A proline sits in a loop of the chaperone NapD from Ignatzschineria, flanked by a leucine and an isoleucine. This greasy patch and the aspartate-bearing helices beside it form the site for a 126-residue nanobody. All outcomes here are predicted from computed structures of the two proteins together, and nothing is measured.

Target sequence: MAIATTQPKHNVCGIIVKTHRDDKDALLAFLATVESCNIVDSTNTQLAAIIEDTTIRSAYEAMALIKDLPIVQDVTLINHFYK

Starting nanobody: QVQLVESGGGPVEAGGSLRLSCAASGRTSSVKMMAWFRQAPGKEREFLSVLTLDSGSTSIADSVKGRFTMSRDPAKITVYLQMNGLKPEDTAVYYCAAYSRLTGGVNGRSGRSVDWGQGTQVTVSS

Predicted structure:
Amino acid sequence: MAIATTQPKHNVCGIIVKTHRDDKDALLAFLATVESCNIVDSTNTQLAAIIEDTTIRSAYEAMALIKDLPIVQDVTLINHFYK
Amino acid sequence: QVQLVESGGGPVEAGGSLRLSCAASGRTSSVKMMAWFRQAPGKEREFLSVLTLDSGSTSIADSVKGRFTMSRDPAKITVYLQMNGLKPEDTAVYYCAAYSRLTGGVNGRSGRSVDWGQGTQVTVSS
Repeated sequence: MAIATTQPKHNVCGIIVKTHRDDKDALLAFLATVESCNIVDSTNTQLAAIIEDTTIRSAYEAMALIKDLPIVQDVTLINHFYK
Repeated sequence: QVQLVESGGGPVEAGGSLRLSCAASGRTSSVKMMAWFRQAPGKEREFLSVLTLDSGSTSIADSVKGRFTMSRDPAKITVYLQMNGLKPEDTAVYYCAAYSRLTGGVNGRSGRSVDWGQGTQVTVSS
């Protein structure tokens, strides 16, 4: 009997995280601890990042946690795809 | 608001270690993050580390990675900065900061308030 193999959907989210310039270093340091979150560009007040699902949480759950940080003004989803 | 008291600073010889403490009191229930900064005379304030109180997750600035670590007392709103391999360039006033979510209906894009301690002096002699 063959066992069917399924590929779970894997979200990949491109986001912009907006912050105050005084909080940028703290935000960079925090995002460095977020699994499967890669910073791709930054300005004084915005960080562009790619966040992916991990085995323990979705990219959307990570975005919600980031949005709830007091140093984060906003999180904007700029694109989304499955891989 | 939130009162922060830093302690543990003082003179130390190069290569030595210090452990700084920051105790928070007052309206601590809204505090979400705590951080360490330092400022040497004539220089801008430098970010060192941040801890998220809900998860205990920490991050440390590249300039001190491998030498400094941040931790917390799980029973209290108290955070620590363990500083090893101290160098004369680490001489500064060290500050603790507490970040709280703003309450109320006019929360702008900043979404936070910050409380600072008075600082504790660290002096590293060569």

Numbering runs sequentially along each chain, not by an antibody scheme. Swaps are always in the binder, and each trial is compared with the reference, the best design so far.

At the start, binder K32 and M33 in CDR1 and Y99 in CDR3 rest against target P70. Framework F47 lies on target D25, A26 and A29, while CDR3 arginines R101 and R112 pair with target D68 and D23.

## Trial 1: Position 52

T52V leaves predicted binding about the same. This CDR2 residue packs against target F30 as either threonine or the similarly shaped valine, suggesting that the hydroxyl matters little. Binder R101 gains a hydrogen bond to the backbone of target D68, but the starting design remains the reference.

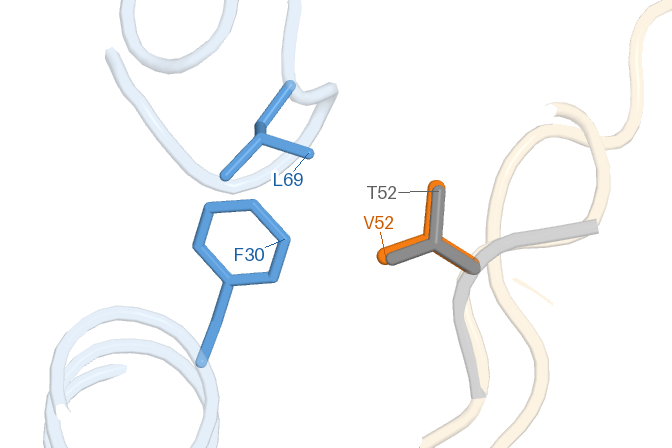
T52V near target F30 and L69, with the old side chain gray, the new one orange and target residues blue. Here and below, any dashes link polar atoms that lie close in one sampled model; the text counts only contacts that most of the models share.

## Trial 2: CDR2 and the end of CDR3

With S59T, R109K, G111D and R112N, the modelled interaction gets weaker. No reliable pose emerges. In the reference, binder S59 hydrogen-bonds to the backbone of target A29, and R112 forms a salt bridge with target D23. Neutral asparagine cannot supply that charge, though any of the swaps could contribute.

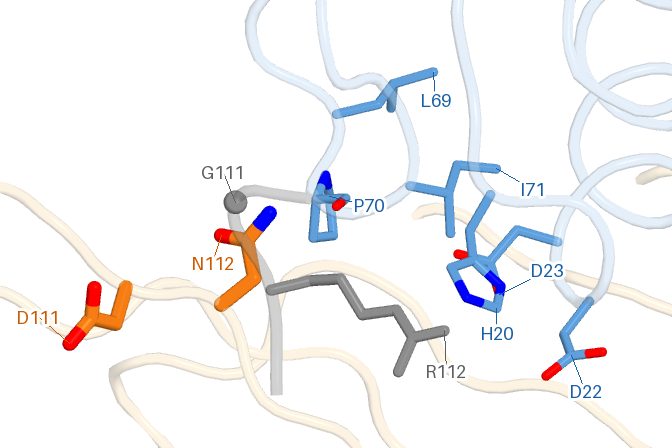
R112N and G111D overlaid beside target H20, D22, D23 and L69 to I71.

## Trial 3: Positions 52, 57, 108 and 110

The variant carrying T52L, S57T, G108R and S110G is predicted to bind more tightly. Leucine keeps the contact with target F30 and also reaches L69, while T57 settles against target T33, which serine only grazed. R108 finds no stable partner and G110 stays peripheral, but binder K32 gains a salt bridge with target D68. Fuller CDR2 packing is a plausible cause, although no swap is isolated. All four enter the reference.

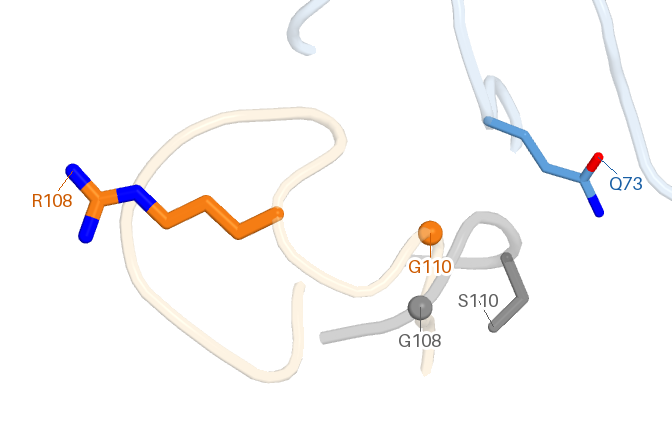
S110G and G108R near target Q73.

## Trial 4: Positions 106 and 107

V106R and N107R together strengthen the modelled interaction. Neither old CDR3 residue has a lasting contact, and nor does R106. R107, however, now brushes target K67 to P70, V72 and Q73. Its long, positive side chain may suit the backbone carbonyls and D68 there. Both swaps are carried forward.

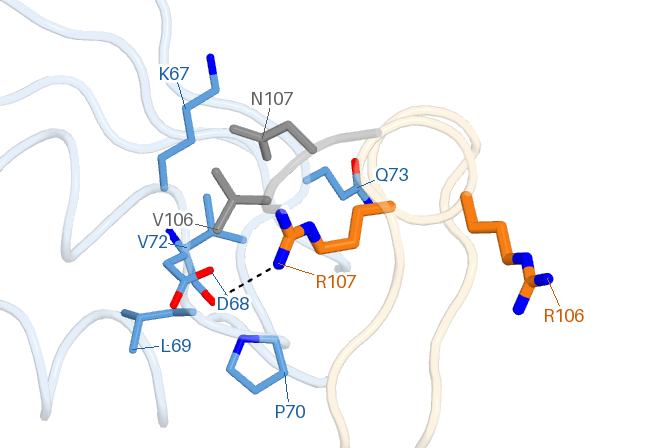
N107R and V106R overlaid beside target K67 to P70, V72 and Q73.

## Trial 5: All three CDRs

M33L, V50G, S59Y and R107S make the modelled interaction much weaker. The binder shifts: L33 touches target F30 and P70 instead of P70 and I71, and G50 grazes F30 instead of A26 and A29. Y59 lies on target T33, without serine's hydrogen bond to A29, and S107 loses arginine's light contacts. Binder D54 also approaches target D68, a like charge. The bulky tyrosine may help displace the binder, but its share is unknown.

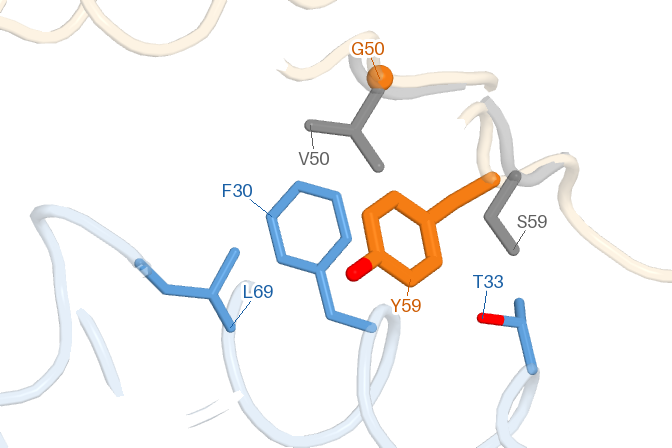
S59Y and V50G overlaid near target F30, T33 and L69.

## Trial 6: Positions 59, 99, 100 and 110

The combination S59A, Y99R, S100Y and G110P is predicted to bind far more weakly. The model cannot place it with confidence. In the reference, Y99 packs against target P70 and I71 and hydrogen-bonds to D23. Arginine lacks that ring, alanine lacks the hydroxyl of S59, and the other swaps add bulk and rigidity to CDR3, so several causes are possible.

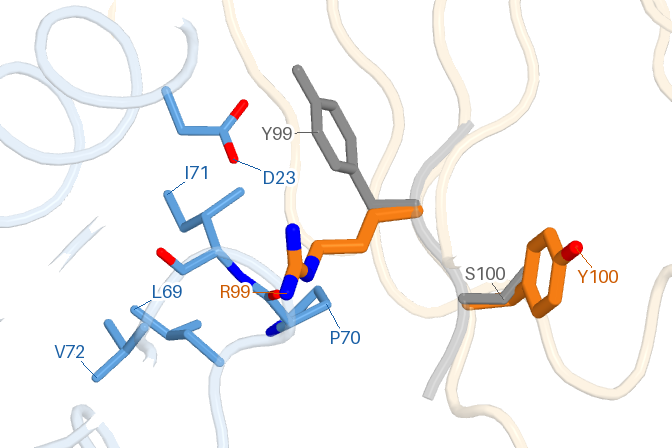
Y99R and S100Y overlaid near target D23 and L69 to V72.

## Trial 7: Positions 99 and 100

Y99F with S100D sharply weakens the modelled interaction. Again the pose is uncertain. Phenylalanine retains the ring but lacks the hydroxyl that can bond to target D23. Aspartate puts a charge where S100 skims target P70. Either change could be costly, so the hydroxyl's value is not established.

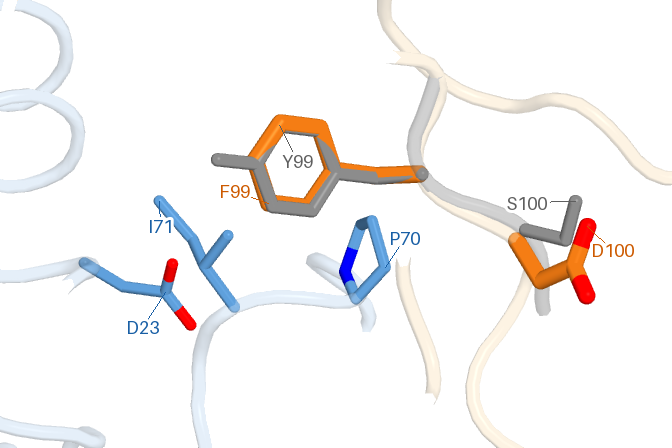
Y99F and S100D overlaid near target D23, P70 and I71.

## Trial 8: Positions 52 and 112

After L52T and R112Q, predicted binding is much weaker. No dependable pose is found. Threonine restores the starting residue, which reached target F30 but not L69. Glutamine replaces an arginine that lies against target H20 and pairs with D23. Since earlier designs dock with T52, the lost charge is the likelier cause.

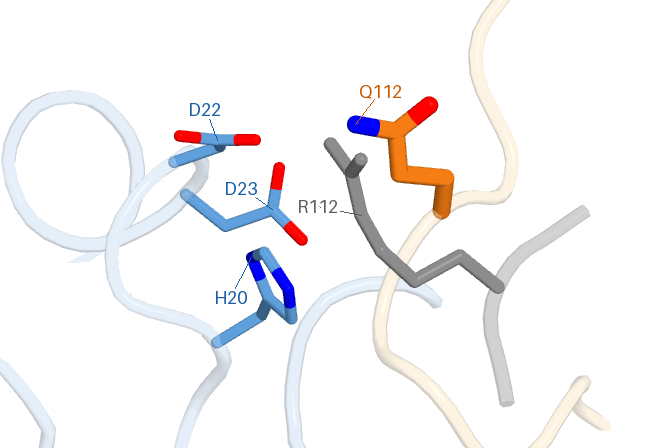
R112Q beside target H20, D22 and D23.

## Trial 9: Position 32

K32A alone is predicted to bind more weakly. Both lysine and alanine pack against target P70, so the stable contacts do not explain the drop. Lysine's salt bridge with target D68, seen in trial 3 but not in every model, is something alanine cannot offer.

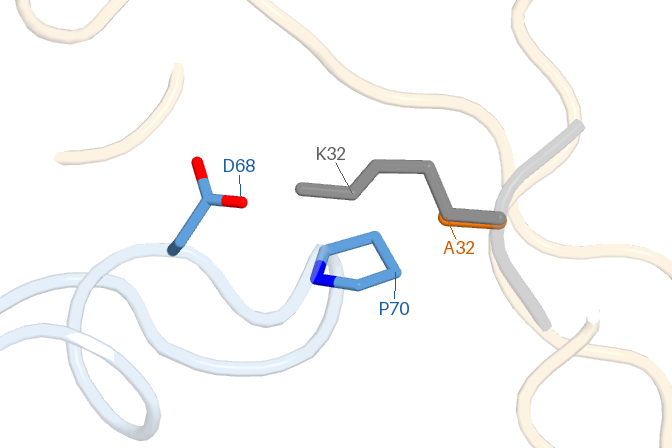
K32A near target D68 and P70.

## Trial 10: Positions 59 and 99

Pairing S59R with Y99L makes the modelled interaction far weaker. The binder has no convincing placement. Arginine may be too large where serine fits against target A29. Leucine is hydrophobic, as target P70 and I71 would seem to prefer, but has neither tyrosine's flat ring nor a group to bond with D23.

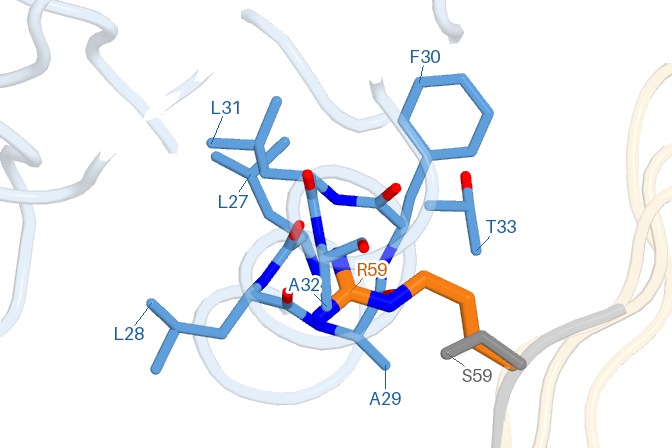
S59R overlaid beside target L27 to T33.

## Trial 11: Positions 99 and 108

Y99L, now with R108S, is predicted to bind much more weakly. Its pose is also unresolved. S59 is intact here, and R108 only grazes target K18, Q73 and D74 in the reference. Suspicion therefore falls on the lost tyrosine, although R108S may contribute.

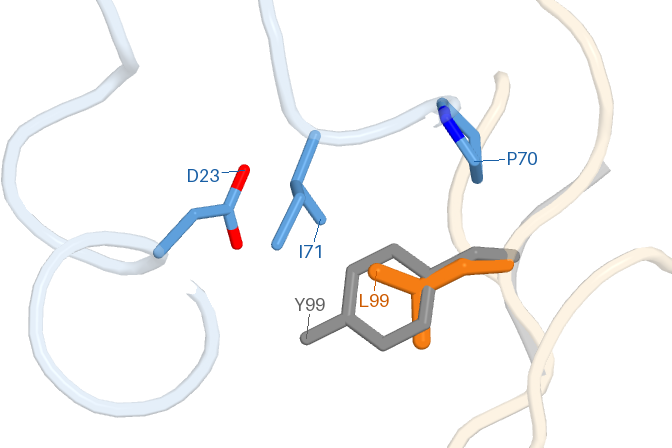
Y99L overlaid near target D23, P70 and I71.

## Trial 12: Positions 32, 52, 99 and 107

The modelled interaction weakens greatly with K32Q, L52N, Y99H and R107S. No trustworthy pose remains. Two positive charges disappear near target D68, polar asparagine replaces the leucine against F30 and L69, and histidine may be too short to span from P70 to D23. These effects cannot be separated.

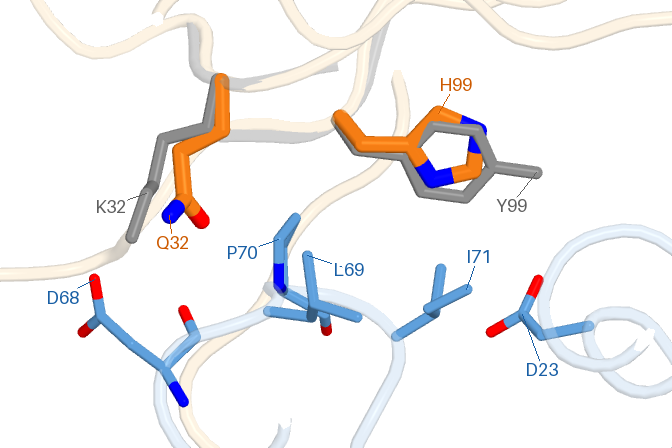
Y99H and K32Q overlaid near target D23 and D68 to I71.

## Trial 13: Position 107

R107E probably weakens the modelled interaction. Arginine's light contacts along target K67 to Q73 vanish, and glutamate makes no lasting ones, although binder R101 gains a hydrogen bond to the backbone of target L69. A negative charge may be unwelcome near target D68. The reference keeps R107.

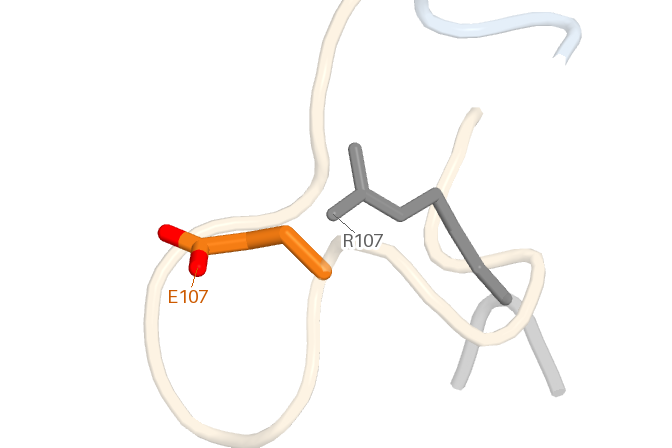
R107E in overlay, with no target residue close enough to draw.

## Trial 14: Position 111

With G111E, the nanobody is predicted to bind more tightly. Neither glycine nor glutamate holds a contact with the target, but binder R107 now packs against target P70. The effect may be indirect, perhaps through steadying the arginine-rich CDR3. The aspartate tried here in trial 2 came with other swaps, so it offers no clean comparison. E111 joins the reference.

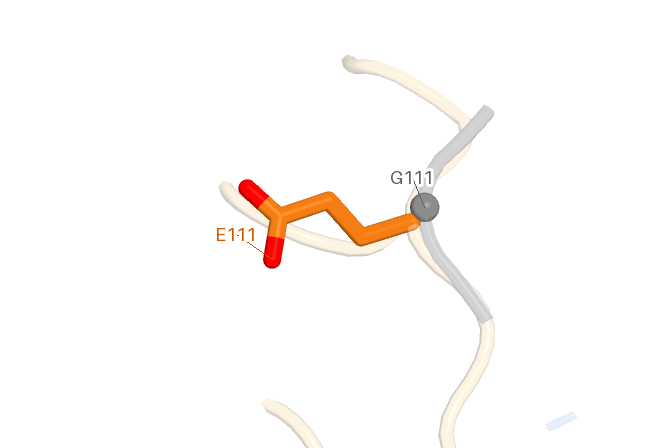
G111E, with no target residue near enough to be shown.

## Trial 15: Positions 108 and 112

R108H and R112L leave the modelled interaction much weaker. The model settles on no clear pose. In the reference, R108 lies against target D74, though close to the like-charged K67. R112 rests on target H20 and now pairs with both D22 and D23. Leucine cannot form those salt bridges, which may explain much of the loss.

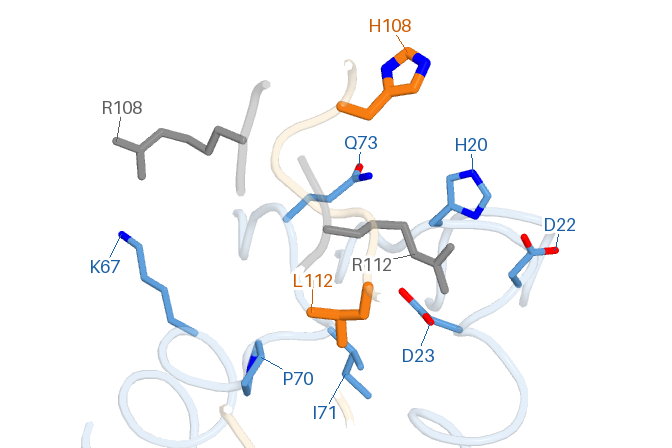
R112L and R108H near target H20, D22, D23, K67, P70, I71 and Q73.

## Trial 16: Positions 59 and 104

S59K plus G104F is predicted to bind far more weakly. The binder moves, and lysine lies against target A32 and T33 without serine's hydrogen bond to A29. F104 packs on target Q73, which glycine only skimmed. Either larger side chain could force the shift, and the new contacts apparently do not compensate.

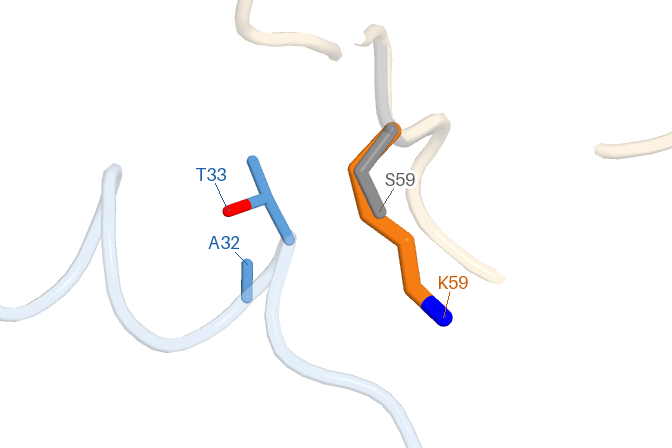
S59K overlaid beside target A32 and T33.

## What the target favors

The best design comes from trial 14 and carries T52L, S57T, V106R, N107R, G108R, S110G and G111E. It is predicted to bind far more tightly than the start, with moderate confidence in its modelled interface.

Final nanobody: QVQLVESGGGPVEAGGSLRLSCAASGRTSSVKMMAWFRQAPGKEREFLSVLLLDSGTTSIADSVKGRFTMSRDPAKITVYLQMNGLKPEDTAVYYCAAYSRLTGGRRRRGERSVDWGQGTQVTVSS

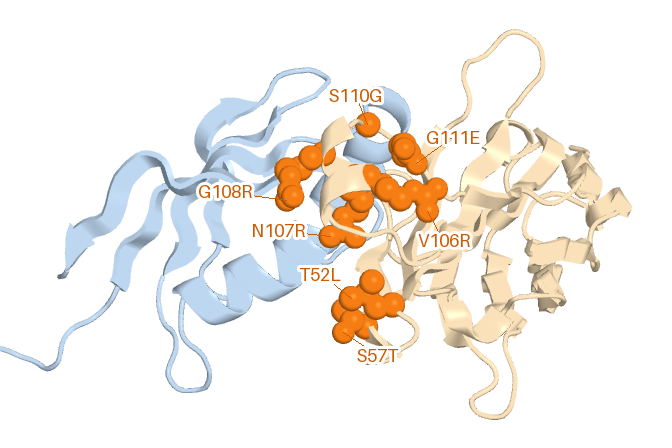
The final complex, with the target pale blue, the binder pale orange and side chains that differ from the start as orange spheres.

The predictions favor a hydrophobic center. Binder M33 and Y99 cover target P70 and I71, with the tyrosine also bonding to D23, and L52 spans target F30 and L69. Along the helix, binder F47 covers target D25, A26 and A29, T57 meets T33, and the small, polar S59 bonds to the backbone of A29.

Around this center, they favor long, positive side chains: binder R112 at target D22 and D23, K32 at D68, and R107 hydrogen-bonded to the backbone of K67, L69 and V72. Glutamate at binder position 111 helps without a stable contact of its own.

The changes to avoid are alanine at binder position 32, probably glutamate at 107, and replacement of S59, Y99 or R112. Every variant altering one of those last three is predicted to bind more weakly, although each also carries other swaps.